The target is a phosphohistidine phosphatase from Streptosporangiales.

Target sequence: MPSLIVLRHAKAAAGLGLADIDRPLTDRGRRDAAETGEWLRGGGMTPDLVLCSTAVRTRETLDRLVLTTSRVEYESRIYDNDPETLLSLVREAGESGVTGGSGGSGGSGGSGGEVRTLLLVGHNPSVHQLVHDLTGRAPEAFPTCALAVIDVPDGWSELRHGTGELAAFRTPKD

Starting minibinder sequence: MDREEIRRRARENPELAEELVRSGKPKQAARFYMEALELGRDDPAFRRRLRRIYRRISRRLDAE

Backbone model:
Amino acid sequence: MPSLIVLRHAKAAAGLGLADIDRPLTDRGRRDAAETGEWLRGGGMTPDLVLCSTAVRTRETLDRLVLTTSRVEYESRIYDNDPETLLSLVREAGESGVTGGSGGSGGSGGSGGEVRTLLLVGHNPSVHQLVHDLTGRAPEAFPTCALAVIDVPDGWSELRHGTGELAAFRTPKD
Amino acid sequence: MDREEIRRRARENPELAEELVRSGKPKQAARFYMEALELGRDDPAFRRRLRRIYRRISRRLDAE
């Protein structure tokens, strides 16, 4: 049974004078991300594939998780912050093991097998809305570095509104 | 402001989220924005408007 892990990037600086895409994590954000990585490793939740937004704050969050996963795809469409786009990306990547931008398009025989654990690193509001859409049970808040583990019992191709089961929800400590 | 009032105001004036942030109420802005997204679930133009609004407040919300 596949699992989707949805992670909102950790606390980021307001970054006055920086382009939005270039805003870095705060010191607190880096600590929260490190603790989140410890939780994932301690729970045995190492993803097979990571989809990460191209924003600096999402890339830094992923780096601070310290995962052993070698398959990371940086996907600019996650930065567009549209929950329907996120759902499409998740279904496509989970099912085939790649997103549509692959240079390995000569693979009419298919790429890797179905992904068992997919990590999505993105932004509010789209990641919060995605959790709500898939589970029918949104946490009231999805703060920076919040993480939801969603079981996908019917498989990636059948993933749609209401088909996911919320298995875990975690936020940083204050 | 209760949920029904949030939903009514979000339909009429989604830009209120920006004023909530400027007034030092980022948690209310986040709740307001999420209710607005749910209202606009089947309205792509409204969702695009909401995403533009979010971009203007995201710096404050991400720092919270």

All structures and binding effects described here are computed predictions, and none has been measured.

## Variant 1: M34F and D62G

With M34F and D62G, the binder scores far below the starting design. Binder D62, in helix 4, forms salt bridges with target R8, R23 and R57 and a hydrogen bond with H9, while binder M34, in helix 3, rests on target H128. The variant has no reliable pose. Glycine removes the carboxylate from a strongly positive pocket, a likely cause, although the bulkier F34 may contribute.

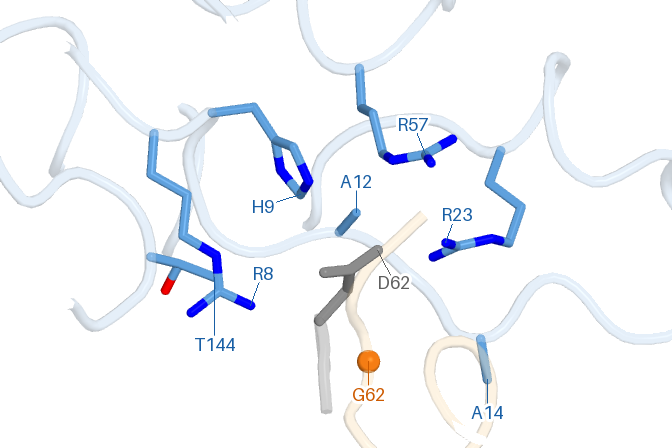
D62G on the earlier pose near target R8, H9, R23 and R57, with the old side chain gray, the new one orange and target residues blue. Throughout, dashed lines are the polar contacts of just the one model drawn; only those that persist from model to model count as bonds in the text.

## Variant 2: R59L and A63T

R59L and A63T sharply decrease predicted affinity. Binder R59, in helix 4, hydrogen-bonds to the backbone of target A14, G15 and L18, whereas binder A63 only grazes the target. Leucine cannot donate those bonds, which may explain why no dependable complex emerges.

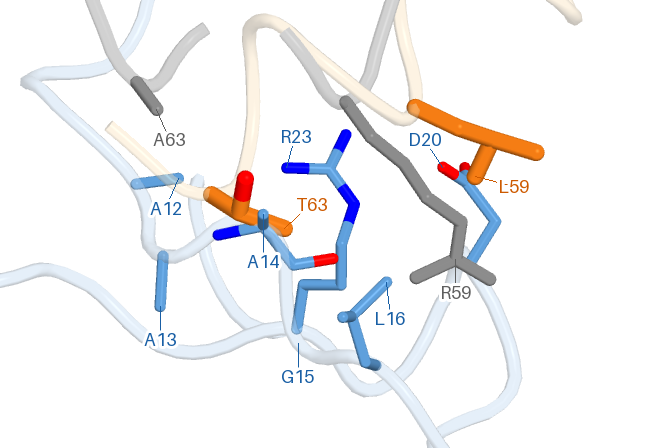
R59L and A63T on the earlier pose, near target A14, G15 and R23.

## Variant 3: L37Y and Y54T

Combining L37Y with Y54T makes predicted binding stronger. In helix 3, binder L37 lies against target P125 and Q129. Tyrosine keeps Q129, reaches P83 and hydrogen-bonds to both the backbone and side chain of E84. In helix 4, the smaller T54 gives up target N124 but retains P125, and nearby binder S58 gains a hydrogen bond to target R23.

A ring with a polar tip seems suited to the surface around position 37, though the two changes share the credit. This becomes the working design.

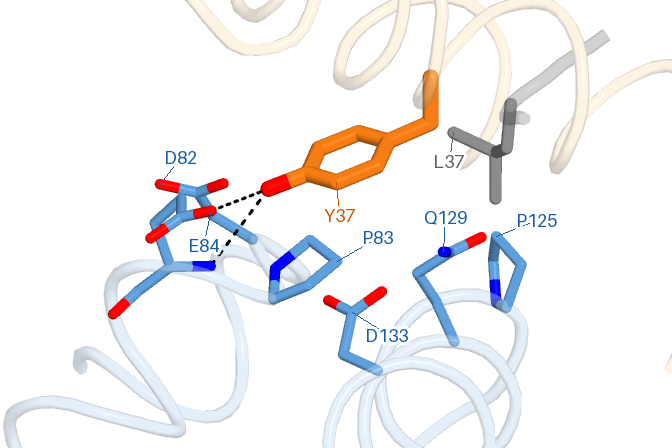
L37Y beside target P83, E84, P125 and Q129.

## Variant 4: R51Y and D62E

The R51Y and D62E variant scores far below the working design, and its placement is uncertain. Tyrosine cannot reproduce the salt bridge from binder R51, in helix 4, to target D82. E62 keeps the negative charge, but its extra methylene may misalign it with target R8, R23 and R57.

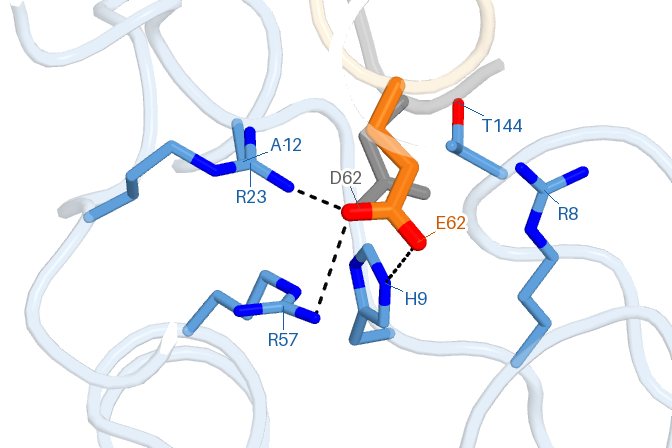
D62E among target R8, H9, R23 and R57.

## Variant 5: R41F and A63V

R41F with A63V is predicted to diminish binding greatly. Binder R41, in the loop after helix 3, forms salt bridges with target E84 and D133. Phenylalanine instead leans on target H132, D133 and H161, while V63 loses a backbone hydrogen bond to target K11.

The binder shifts, and its T54 and S58 lose their contacts with target P125 and R23. The new packing, and new bonds from binder Y37 and R47 to target D133, apparently cannot compensate.

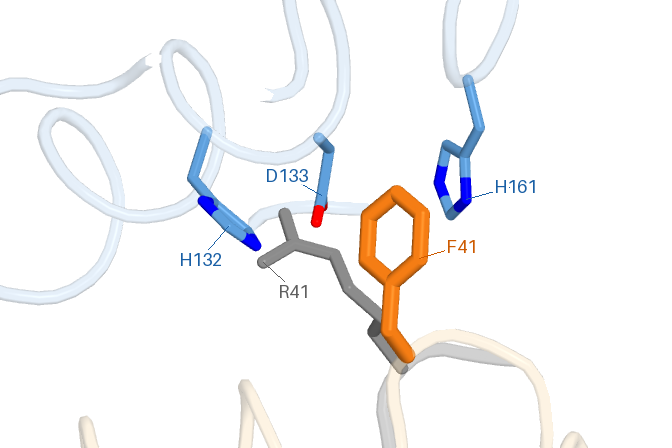
R41F near target H132, D133 and H161, with the old binder laid onto the new pose.

## Variant 6: R59N and A63V

Predicted binding is much weaker with R59N and A63V, and the model cannot place the binder reliably. Asparagine is polar but probably too short to replace binder R59's bonds to the backbone of target A14 and L18. Valine, branched and less suited to helices than alanine, may also disturb position 63's bond to target K11.

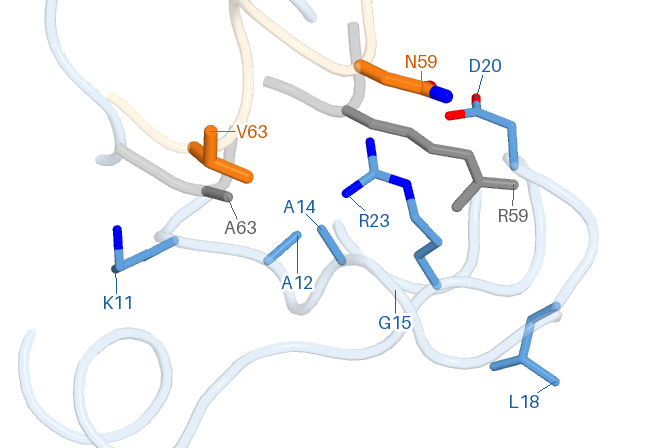
R59N and A63V near target K11, A14, L18 and R23.

## Variant 7: R59L and L61N

Pairing R59L with L61N causes a large decrease in predicted affinity, with no trustworthy pose. Binder L61 bonds to target R8 through its backbone, which asparagine could in principle preserve. Suspicion therefore falls more on losing R59's hydrogen bonds, though neither change is tested alone.

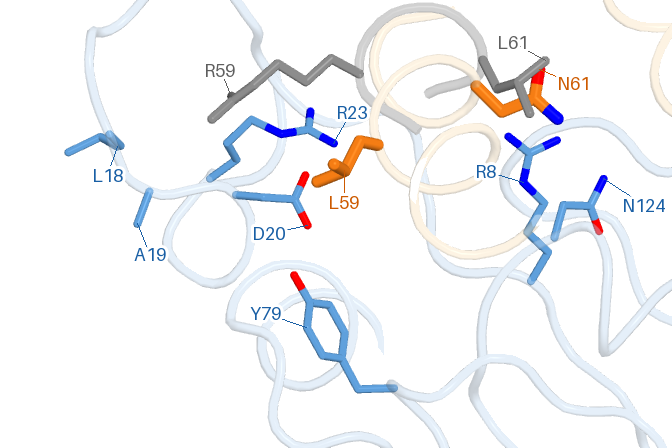
R59L and L61N near target R8, L18, R23 and N124.

## Variant 8: Y33H and Y37W

Y33H and Y37W score well below the working design and yield no convincing complex. Binder Y33, in helix 3, covers target P125, and histidine offers a smaller, more polar ring. Tryptophan at 37 is bulkier than tyrosine and lacks the hydroxyl available to target E84. Either could disrupt the fit.

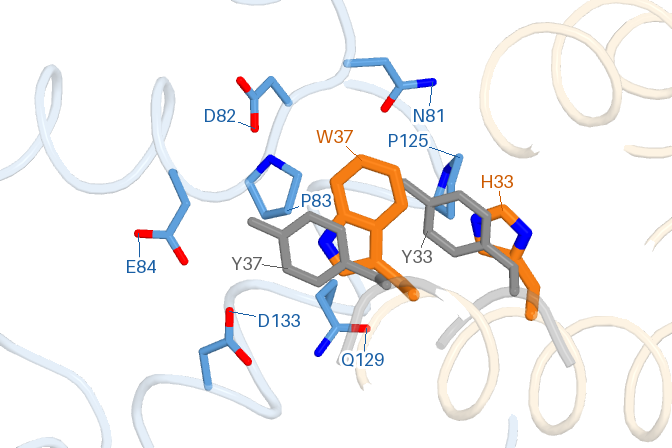
Y37W and Y33H near target P83, E84, P125 and Q129.

## Variant 9: R31E and L39A

R31E and L39A are predicted to boost binding. Neither helix 3 position contacts the target consistently beforehand, and A39 still does not. E31 actually sits near a like charge, target E140. Elsewhere, binder T54 gains packing against target N81, and binder E64 forms a salt bridge with target R8. The changed residues' own contacts do not explain the gain. Both changes join the working design.

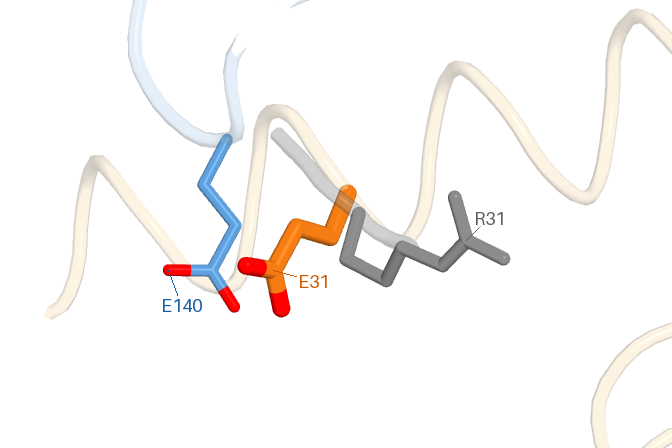
R31E near target E140.

## Variant 10: R3K and E64Q

With R3K and E64Q, predicted affinity increases. Binder position 3, in helix 1, has no lasting target contact with either residue. At the C-terminus, Q64 loses E64's salt bridge to target R8 and backbone bond to K11.

Meanwhile, binder S58 gains a hydrogen bond to target D20 and binder L61 settles against target N124, while binder E38 and T54 lose contact with target Q129 and N81, respectively. Helix 4 may seat better, but the contacts give no clear explanation. Both changes are carried forward.

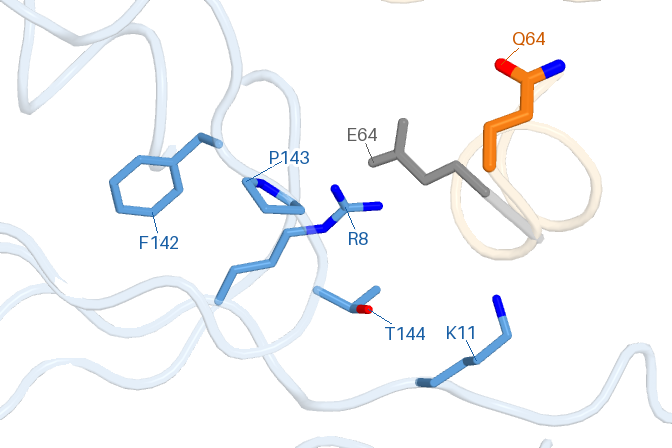
E64Q near target R8, K11 and T144.

## Variant 11: Y33K and R47K

Y33K plus R47K makes predicted binding far weaker, leaving the pose unresolved. Lysine could plausibly maintain the salt bridge from binder R47, in helix 4, to target D82. It is a poorer substitute for Y33, since a flexible, charged chain offers no flat face to target P125.

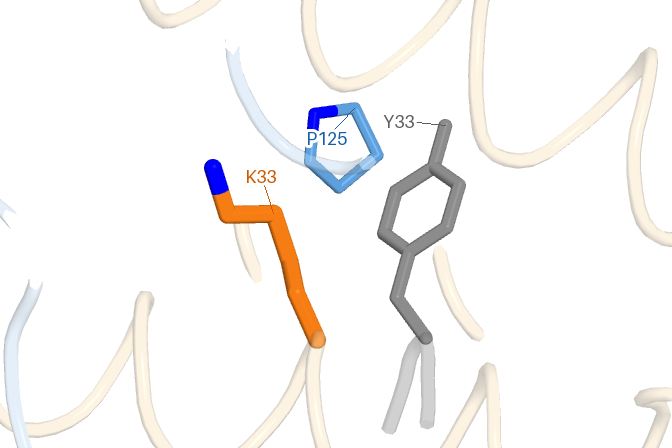
Y33K beside target P125.

## Variant 12: R51E and R59A

Introducing R51E and R59A steeply decreases predicted affinity, and no reliable pose remains. Binder R51 lies against target D80, so glutamate may be repelled there. Alanine at 59 removes the side chain that bonds to the backbone of target A14 and L18 and now also pairs with D20.

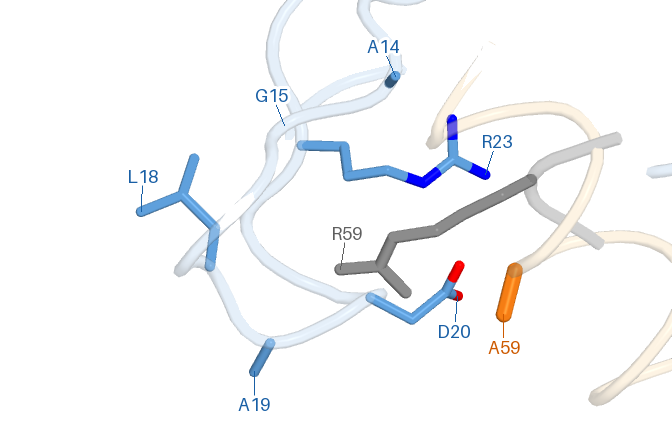
R59A on the earlier pose, near target A14, L18, D20 and R23.

## Variant 13: Y37L and T54Y

Y37L and T54Y restore two starting residues and score far below the working design. L37 touches target P83 and P125 but loses Q129 and the hydrogen bond to the E84 backbone. Y54 contacts target N81 in place of P125. Binder S58 also loses its bonds to target R23 and R57, and binder M34 leaves target H132, although binder R51 regains its salt bridge to target D82. This supports the value of Y37 and T54 as a pair without separating them.

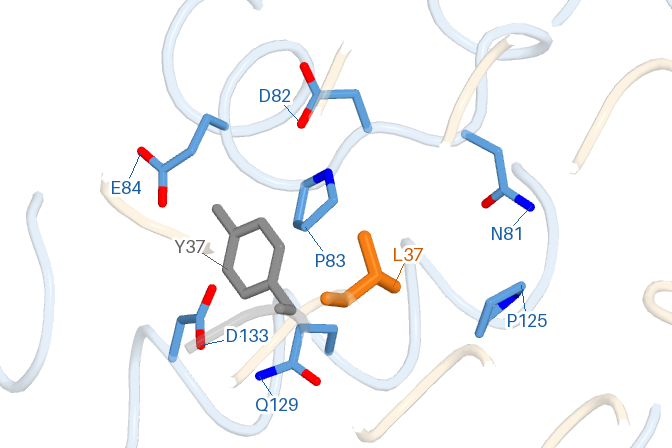
Y37L near target P83, E84, P125 and Q129.

## Variant 14: R41H and D62W

R41H and D62W are predicted to diminish binding severely, with no credible placement. Histidine is shorter than binder R41 and mostly neutral, so it probably cannot sustain the salt bridge to target D133. Tryptophan puts a large, uncharged ring where target R8, R23 and R57 meet the binder's carboxylate.

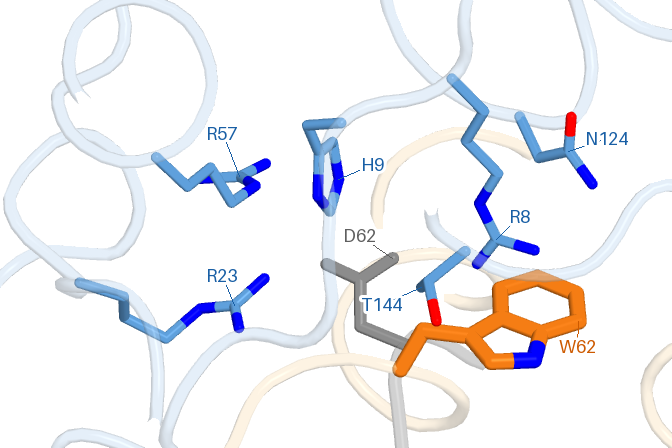
D62W on the earlier pose, among target R8, H9, R23 and R57.

## Variant 15: Y37K and R47A

For Y37K with R47A, predicted binding is much weaker and the complex is poorly defined. Lysine might complement target E84, but it lacks the ring that binder Y37 sets against target P83 and Q129. Alanine also eliminates binder R47's salt bridge to target D82.

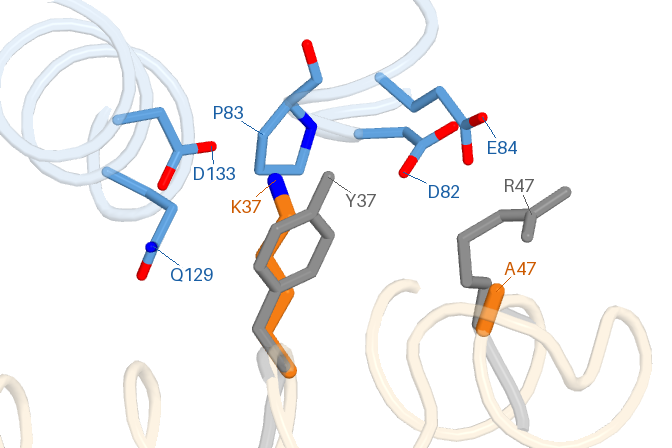
Y37K and R47A on the earlier pose, near target D82, P83, E84 and Q129.

## Variant 16: M34Y and Y37L

M34Y together with Y37L greatly decreases predicted affinity, and the binder finds no well-supported position. Flexible M34 fits along target H128, Q129 and H132, where a rigid ring may be hard to accommodate. L37 again forfeits the hydrogen bond to the backbone of target E84.

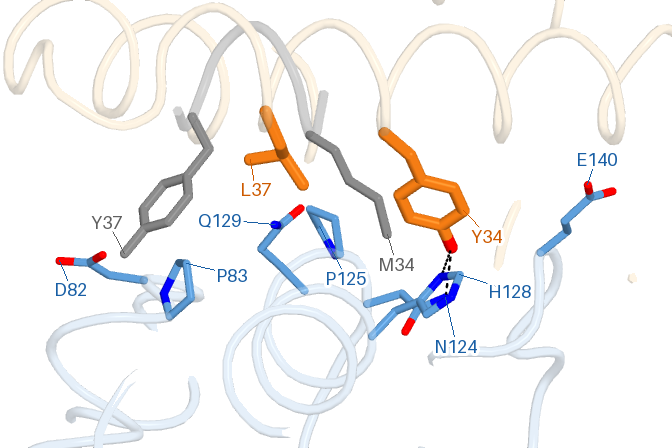
M34Y and Y37L near target P83, P125, H128 and Q129.

## Variant 17: Y33W and R59Q

Y33W and R59Q score below the working design. W33 keeps target P125 and adds P83 and Q129. Q59 lies against target A14 and R23 but loses arginine's backbone bonds and its salt bridge to D20. Binder M34, S58 and L61 also lose contacts, while E38 and T54 gain some. The drop is milder than with other replacements of R59, perhaps because glutamine retains packing or the larger W33 partly compensates.

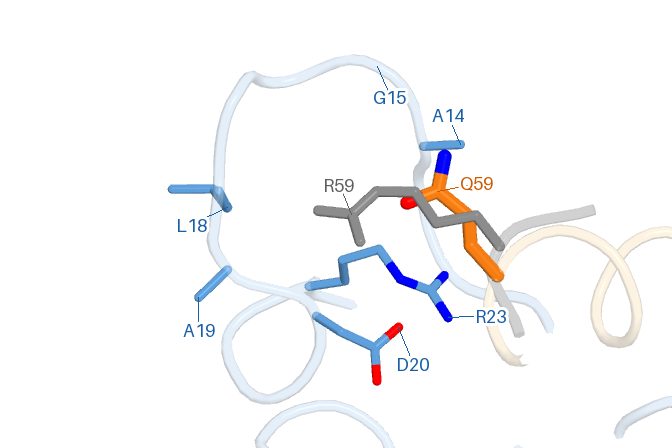
R59Q near target A14, L18, D20 and R23.

## Variant 18: K27R and D62F

K27R with D62F is predicted to diminish binding substantially and gives no dependable pose. Binder K27, in helix 3, touches target A141, and arginine is a conservative replacement. The likelier problem is phenylalanine, which cannot form D62's salt bridges to target R8, R23 and R57.

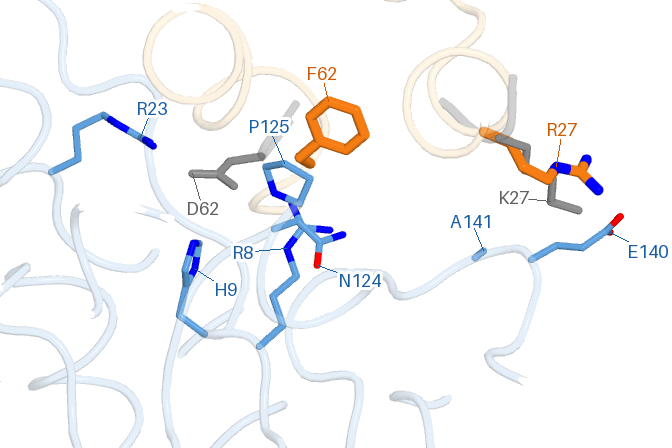
D62F and K27R on the earlier pose, near target R8, H9, R23 and A141.

## Variant 19: Y37L and R47V

With Y37L and R47V, predicted binding is far weaker and the binder's placement is again uncertain. Both changes remove polar links to one target segment: binder Y37's hydrogen bond to the E84 backbone and binder R47's salt bridge to D82. Aliphatic side chains can replace neither.

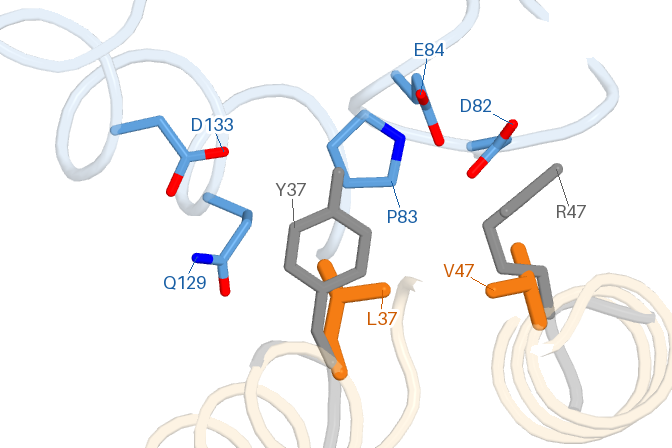
Y37L and R47V on the earlier pose, near target D82, P83 and E84.

## What the target favors

The best design is variant 10, which scores far above the start and has a confidently predicted interface. It carries R3K, R31E, L37Y, L39A, Y54T and E64Q.

Final sequence: MDKEEIRRRARENPELAEELVRSGKPKQAAEFYMEAYEAGRDDPAFRRRLRRITRRISRRLDAQ

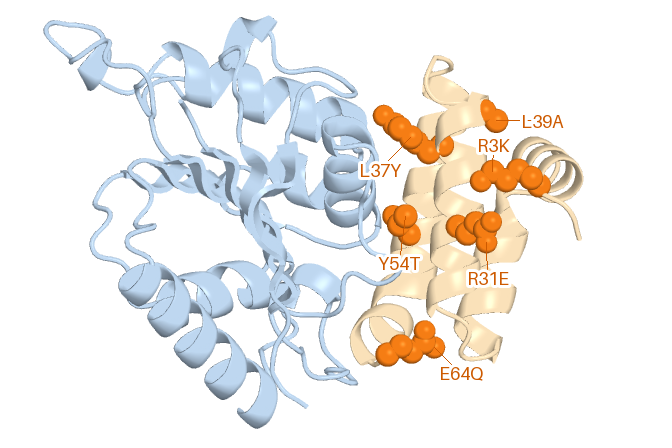
The final complex, with the target pale blue, the binder pale orange and side chains that differ from the start as orange spheres.

Because every variant combines changes, preferences at single positions are inferences. On binder helix 4, the predictions favor aspartate at 62, facing target R8, H9, R23 and R57, and arginine at 59, reaching target D20 and the backbone of A14 and L18. Between these target groups, binder S58 hydrogen-bonds to D20, R23 and R57.

On helix 3, they favor an aromatic ring at 33 over target P125, flexible methionine at 34 along target H128, Q129 and H132, and tyrosine at 37 against target P83 and E84, paired with a small threonine at binder position 54. Binder arginines at 41, 47 and 51 complement target D133, D82 and D80, respectively.

The predictions argue against removing or lengthening the acid at 62, shortening R59, putting larger rings at 34 or 37, and trading polar links to the target's acidic patches for hydrophobic packing. Binder positions 3, 31, 39 and 64 appear more open to change.